Biochemist: The target is a bacterial DUF4359 domain-containing protein: MNFIARFLVFLGLIGTCSFCDAADIPCAARAMDRAKQLLTFHSGPDDRMTIDKTVKQLPSMRNPEDRTQKFDVLEIWGYIYKGRYRMRFIYYNSPATSCLLMGEEILEYARP

The starting minibinder is: QPPRYRRNIYFNGSASALGRRPPRRLTRRRLYRFLEILGYSSSRVRVLELRDDYAIVEIDGVLAIVYDRRPPRQ

Folding the sequences together gives this model.
Amino acid sequence: MNFIARFLVFLGLIGTCSFCDAADIPCAARAMDRAKQLLTFHSGPDDRMTIDKTVKQLPSMRNPEDRTQKFDVLEIWGYIYKGRYRMRFIYYNSPATSCLLMGEEILEYARP
Amino acid sequence: QPPRYRRNIYFNGSASALGRRPPRRLTRRRLYRFLEILGYSSSRVRVLELRDDYAIVEIDGVLAIVYDRRPPRQ
């Protein structure tokens, strides 16, 4: 009896932890695809291009044209050889409009 | 080839992405509001040129071109 109770409790604890690792950021997959497109547009095609897999969510902002709408702001970094590029994407995400790109920024940092 | 400007900013305002408003020309008020979304308060921004569909600004002393449209697709 005691061994069966121990195994059940142990298995239950393992199962509850696996859900904590999901760092779901709305529109992150869309932003990763868009970052490649934006960097390619900015710098031209380059086989050395690398897009960092880390997506950072910045503070949300309201739409200045309609304050009832909230925008998600995502930041992704890209690299071409020694060049570093900070990209930011502004998304409106609602049940009716899945991950609508409202704006984007690319900042090229100085090259050595 | 590096671009002429260090920063390019694109807003999808003219696409009527929300389906509720006609396209509008870029004004000083809209320009500052768009930049605020990216965290650039008006005190950090100097407007050098303002046209119907783009602006040239300095943000913390760094030149930027701000388009009121999406970049072209490849």
């Amino acid at each position: 009896m005691n061994f069966i109770a121990r195994f059940l409790v142990f298995l239950g604890l393992i199962g509850t932890c696996s859900f904590c690792d999901a760092a779901d950021i709305p529109c992150a997959a869309r932003a990763m695809d868009r970052a490649k497109q934006l960097l390619t547009f900015h710098s031209g095609p380059d086989d050395r291009m690398t897009i960092d897999k880390t997506v950072k969510q910045l503070p949300s902002m309201r739409n200045p044209e309609d304050r009832t709408q909230k925008f998600d702001v995502l930041e992704i970094w890209g690299y071409i050889y020694k060049g570093r590029y900070r990209m930011r994407f502004i998304y409106y995400n609602s049940p009716a409009t899945s991950c609508l790109l409202m704006g984007e920024e690319i900042l090229e940092y100085a090259r050595p | 080839q590096p671009p002429r400007y260090r920063r390019n900013i694109y807003f999808n305002g003219s696409a009527s992405a929300l389906g509720r408003r006609p396209p509008r020309r870029l004004t000083r008020r809209r320009l500052y509001r768009f930049l605020e979304i990216l965290g650039y308060s008006s005190s950090r921004v100097r407007v050098l040129e303002l046209r119907d569909d783009y602006a040239i600004v300095e943000i913390d002393g760094v030149l930027a071109i701000v388009y009121d449209r999406r970049p072209p697709r490849q």

How does it sit?

Structural biologist: Every structure and outcome here is computed, not measured. Binder Arg6, Asn8, Tyr10 and Asn12 form backbone hydrogen bonds along the target strand from Glu108 to Met102. Binder Arg7, Ile9, Leu38 and Tyr40 surround target Glu105, while the binder's helix rests Ile37 against target Pro64, Phe71 and Ile90.

Biochemist: The first step changes binder isoleucine 9 to tyrosine, alanine 17 to tyrosine and proline 71 to glutamate. Keep or drop?

Structural biologist: Drop it; predicted binding suffers badly, and no reliable complex emerges. Tyr9 might crowd target Glu105, and Glu71 might repel target Glu104, which the proline touches, but the effects are inseparable.

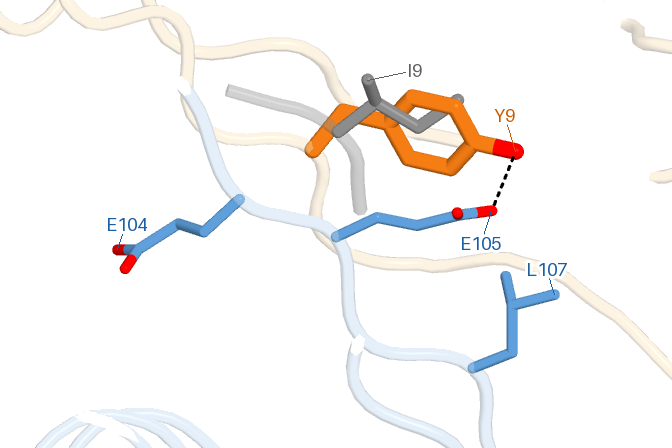
Isoleucine 9 to tyrosine near target Glu105, with the old side chain gray, the new orange and target residues blue. The close-ups each come from a single predicted structure, whose polar contacts are dashed; the text goes by what most predictions agree on, which may be fewer bonds.

Biochemist: Your verdict on arginine 6 to valine: help, hindrance or neither?

Structural biologist: A large predicted hindrance. This loop residue bonds to target Glu108 through its backbone, so that contact doesn't explain why valine leaves the binder's placement uncertain.

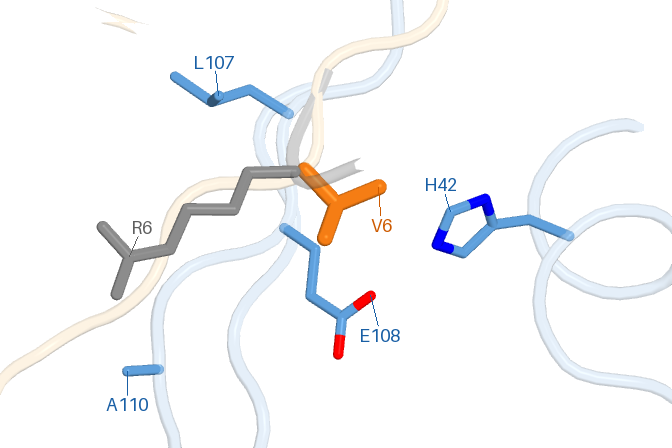
Arginine 6 to valine near target Glu108 and Ala110.

Biochemist: If we change arginine 70 to alanine, does binding suffer?

Structural biologist: No, predicted binding improves, making this the current lead. Neither loop residue steadily touches the target, but binder Pro72 gains a backbone hydrogen bond to target Arg34, suggesting an indirect benefit.

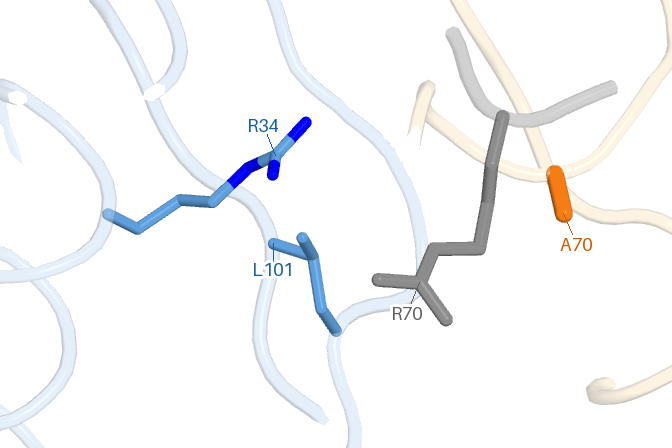
Arginine 70 to alanine, with target Arg34 and Leu101.

Biochemist: Would you keep tyrosine 40 to tryptophan?

Structural biologist: Drop it; modelled binding falls sharply. The loop tyrosine hydrogen-bonds to target Arg86 and Glu105. Tryptophan gives no dependable fit, perhaps because it is bulkier and lacks the hydroxyl.

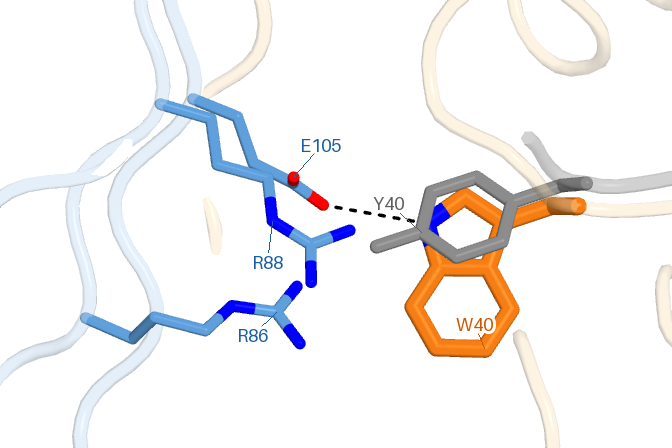
Tyrosine 40 to tryptophan near target Arg86 and Glu105.

Biochemist: Do asparagine 12 to valine, leucine 18 to aspartate and arginine 20 to asparagine help or hinder?

Structural biologist: They hinder predicted binding. Val12 keeps the backbone bond to target Met102, but this loop loses Leu18's packing against target Tyr92 and Arg20's salt bridge to target Asp66. Either loss could matter.

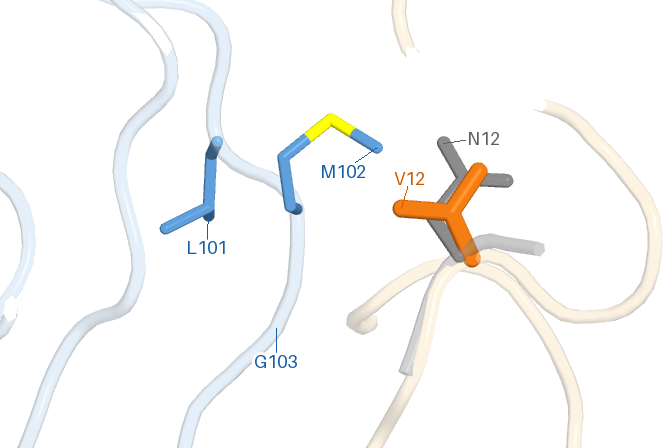
Asparagine 12 to valine near target Met102.

Biochemist: Would binding suffer from isoleucine 37 to glutamine with proline 72 to alanine?

Structural biologist: Yes, severely, in a prediction that cannot place the binder reliably. Ile37 covers target Met61, Pro64, Phe71 and Ile90, a greasy patch that may disfavor polar glutamine. Replacing Pro72, which lies against target Phe41, could also contribute.

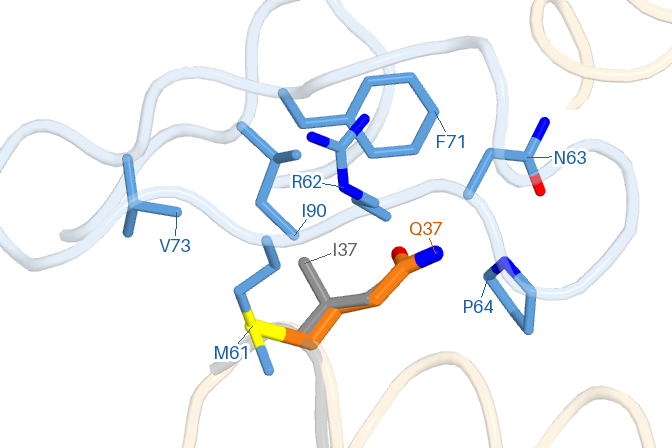
Isoleucine 37 to glutamine near target Met61, Pro64, Phe71 and Ile90.

Biochemist: Keep or drop asparagine 12 to aspartate with phenylalanine 34 to tyrosine?

Structural biologist: Keep both as the current lead; predicted binding improves. Asp12 retains the backbone bond to target Met102 without the packing, and neither residue at helix position 34 makes steady contact. Target Glu65 switches its salt bridge from binder Arg30 to Arg33. Neither change earns sole credit.

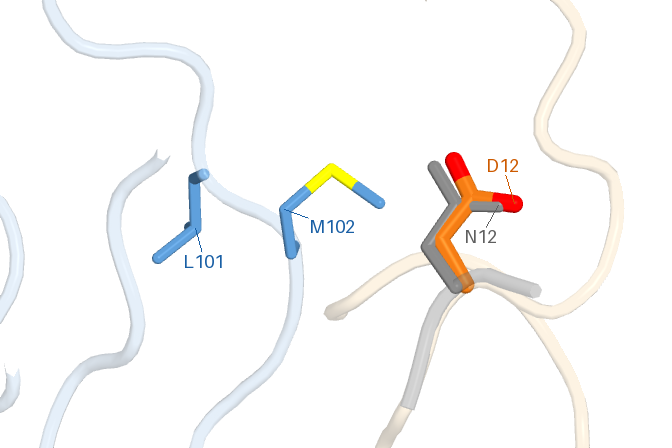
Asparagine 12 to aspartate near target Leu101 and Met102.

Biochemist: How do you judge tyrosine 10 to phenylalanine?

Structural biologist: A predicted hindrance. The strand keeps its contacts with target Glu104, Phe10 gains target Phe41, and binder Phe11 gains target Met102. The contacts don't explain the cost of removing the hydroxyl.

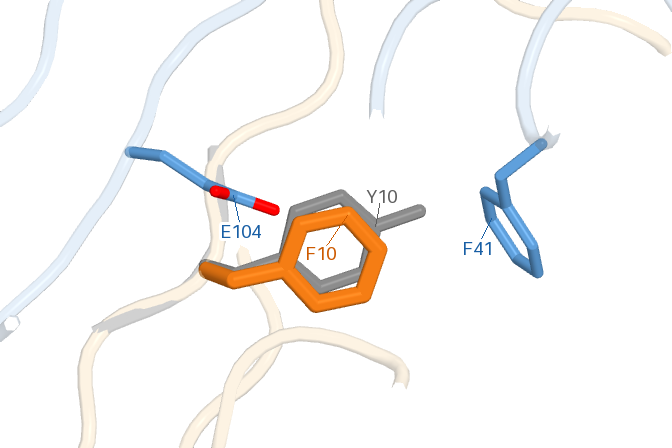
Tyrosine 10 to phenylalanine near target Phe41 and Glu104.

Biochemist: Would arginine 73 to glutamate hurt binding?

Structural biologist: No, it should hold about steady, and the current lead stays. The tail gains a salt bridge to target Arg34, perhaps offset because Pro72 loses its bond to that arginine and Pro71 leaves target Leu101.

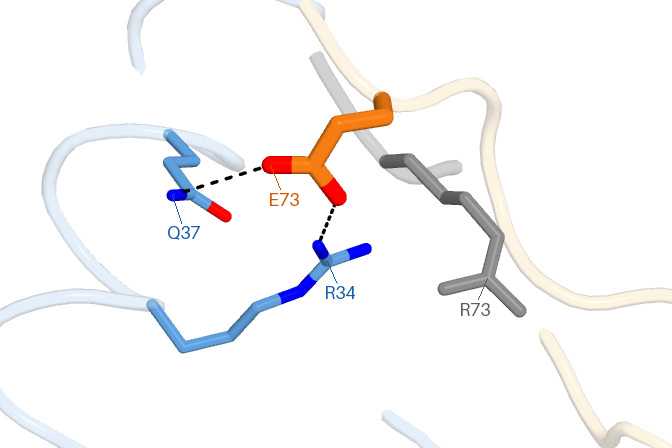
Arginine 73 to glutamate near target Arg34 and Gln37.

Biochemist: The next step combines asparagine 8 to threonine, tyrosine 10 to phenylalanine and proline 23 to valine. Keep it?

Structural biologist: Yes; computed binding improves, and it becomes the current lead. Thr8 preserves the backbone bond to target Ile106, Phe10 again reaches target Phe41, and loop position 23 stays off the interface. Binder Ala17 and Glu36 gain contacts with target Gln69 and Pro64, respectively. Since Phe10 alone fares worse, its companions probably matter, perhaps through threonine's preference for strands.

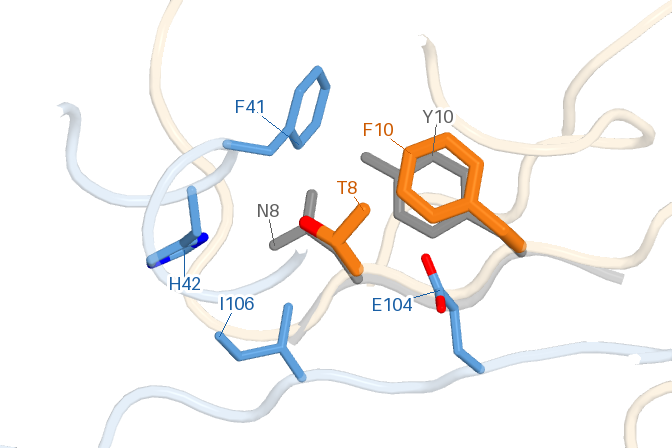
Tyrosine 10 to phenylalanine and asparagine 8 to threonine near target Phe41, Glu104 and Ile106.

Biochemist: Is arginine 7 to valine with proline 72 to alanine a help or a hindrance?

Structural biologist: A major predicted hindrance. Arg7's salt bridge to target Glu105 and packing against target Leu107 disappear, and the binder shifts, with Val7 meeting target Ile106. Position 72 also loses target Phe41, so either change may be responsible.

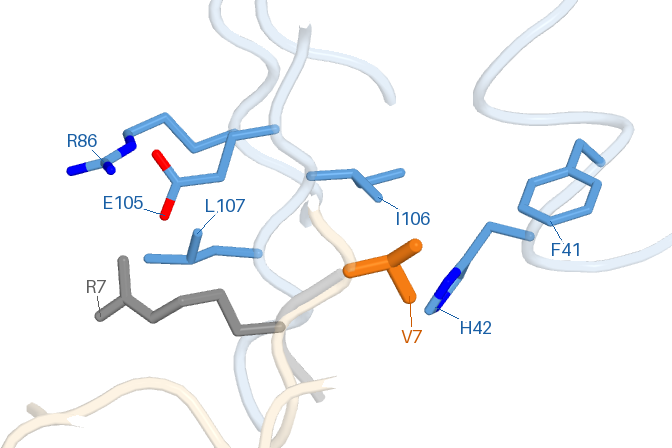
Arginine 7 to valine near target Glu105, Ile106 and Leu107.

Biochemist: Does binding suffer with arginine 33 to tyrosine, leucine 38 to arginine and proline 71 to alanine?

Structural biologist: Yes, predicted binding drops steeply. Tyr33 keeps target Pro64 but loses target Glu65. Arg38 adds a salt bridge to target Glu105, and Ala71's backbone bonds to target Arg34 and Glu104. Placing arginine's charge against hydrophobic target Ile90 may outweigh those gains.

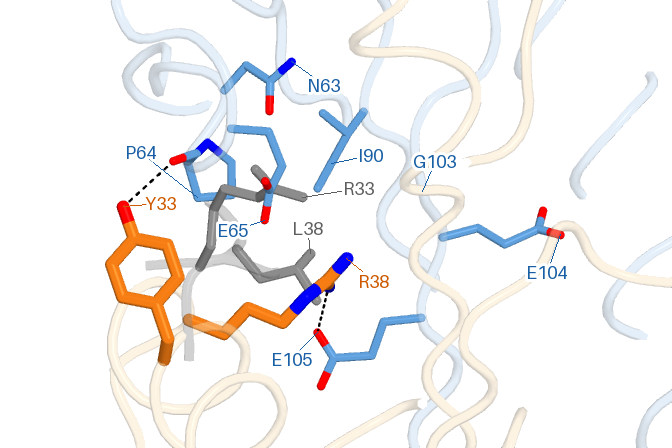
Leucine 38 to arginine and arginine 33 to tyrosine near target Pro64, Ile90 and Glu105.

Biochemist: Would you keep phenylalanine 11 to arginine, tyrosine 40 to alanine and proline 71 to serine?

Structural biologist: Drop them; modelled binding is far worse, with no trustworthy arrangement. Plausible costs include Phe11's packing against target Ile90, Tyr40's hydrogen bonds and Pro71's contact with target Glu104.

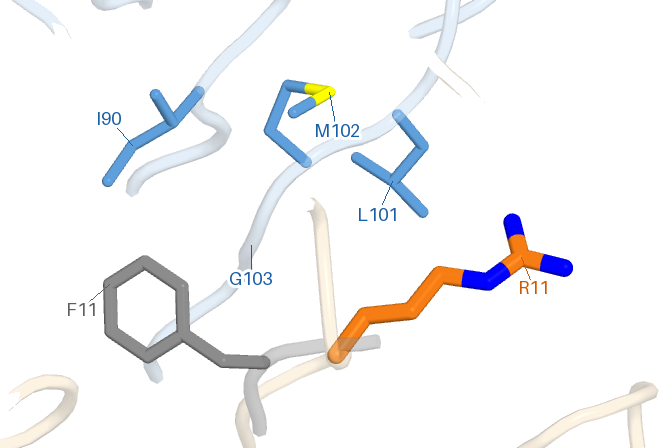
Phenylalanine 11 to arginine near target Ile90 and Gly103.

Biochemist: What is your verdict on isoleucine 37 to alanine?

Structural biologist: A predicted help, and now the current lead. Ala37 keeps only target Pro64, but the binder shifts and its Phe11 gains target Met61, Pro64 and Phe71, while Phe10 leaves target Phe41. The smaller side chain apparently makes room for Phe11's ring on the hydrophobic patch.

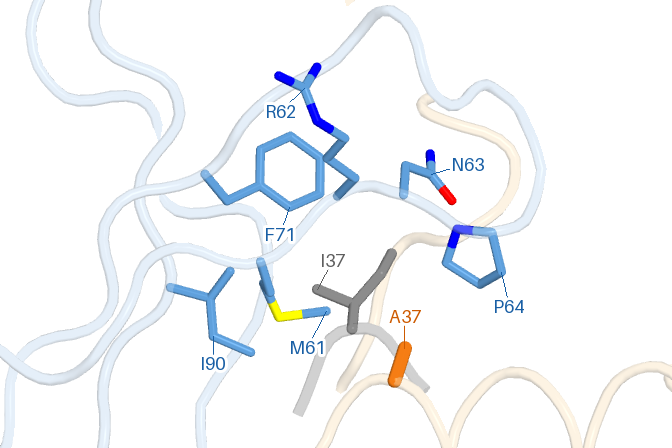
Isoleucine 37 to alanine near target Met61, Pro64, Phe71 and Ile90.

Biochemist: Would isoleucine 9 to threonine, phenylalanine 10 to tyrosine and leucine 38 to isoleucine weaken binding?

Structural biologist: Yes, greatly, by prediction, leaving no convincing complex. The outgoing residues touch target Glu105, Glu104 and Met61, respectively. Added strand polarity or altered branching in the helix might spoil the fit.

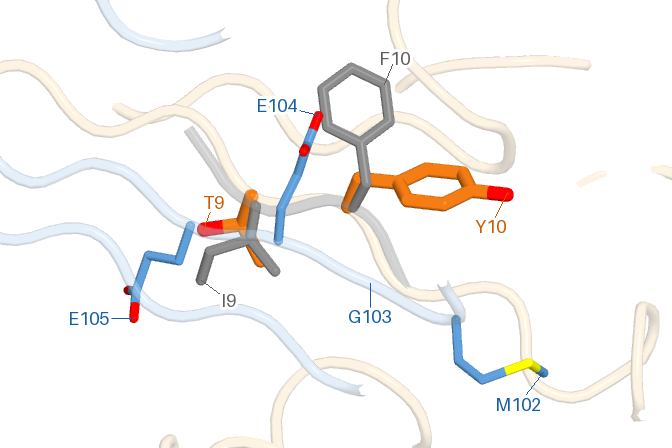
Phenylalanine 10 to tyrosine and isoleucine 9 to threonine near target Glu104 and Glu105.

Biochemist: Keep or drop arginine 73 to histidine?

Structural biologist: Either way; expected binding hardly shifts, so the current lead stands. Both residues merely graze target Arg34, suggesting little depends on this side chain.

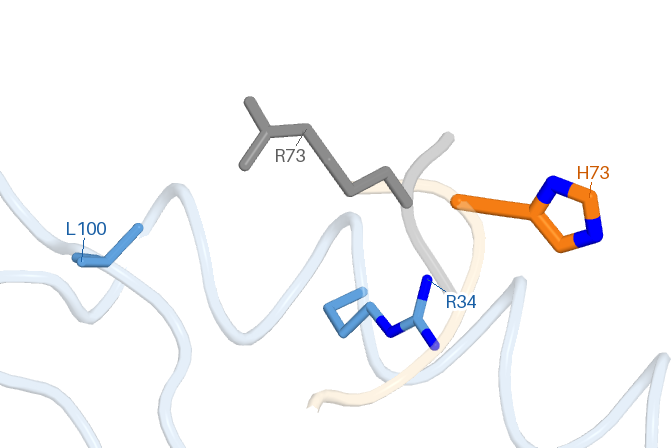
Arginine 73 to histidine, with target Arg34 and Leu100.

Biochemist: Do arginine 7 to phenylalanine, phenylalanine 10 to leucine and alanine 17 to leucine help or hinder?

Structural biologist: They greatly hinder predicted binding, and the placement becomes uncertain. Phenylalanine cannot replace Arg7's salt bridge to target Glu105, though altered packing against target Glu104 and Leu100, at binder positions 10 and 17, may contribute.

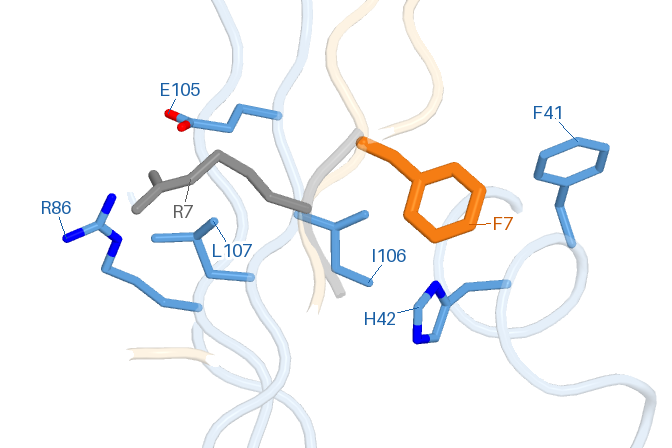
Arginine 7 to phenylalanine near target Arg86, Glu105 and Leu107.

Biochemist: Which design comes out best?

Structural biologist: The one carrying Thr8, Phe10, Asp12, Val23, Tyr34, Ala37 and Ala70, with a confidently modelled interface and far better predicted binding than the start: QPPRYRRTIFFDGSASALGRRPVRRLTRRRLYRYLEALGYSSSRVRVLELRDDYAIVEIDGVLAIVYDRAPPRQ

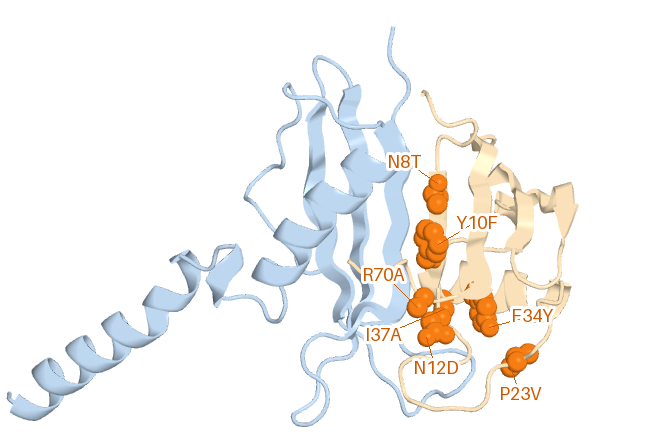
The final complex, with the target pale blue, the binder pale orange and side chains that differ from the start as orange spheres.

Biochemist: So what does this target want?

Structural biologist: The predictions favor a binder strand paired with target Met102 through Glu108, with binder Arg7, Ile9 and Tyr40 offering target Glu105 a positive charge, packing and a hydroxyl. They favor aromatic Phe11, small Ala37 and nonpolar Leu38 at the target's hydrophobic patch, and Leu18 against target Tyr92. Binder Arg20 and Arg30 complement the target's acidic Asp66 and Glu65, and Tyr34 now hydrogen-bonds to the latter.

They disfavor valine at binder position 6 and tryptophan at 40. Combined changes also caution against removing Arg7, Pro71 or Pro72, or putting polar side chains on the hydrophobic patch, even when a new salt bridge forms.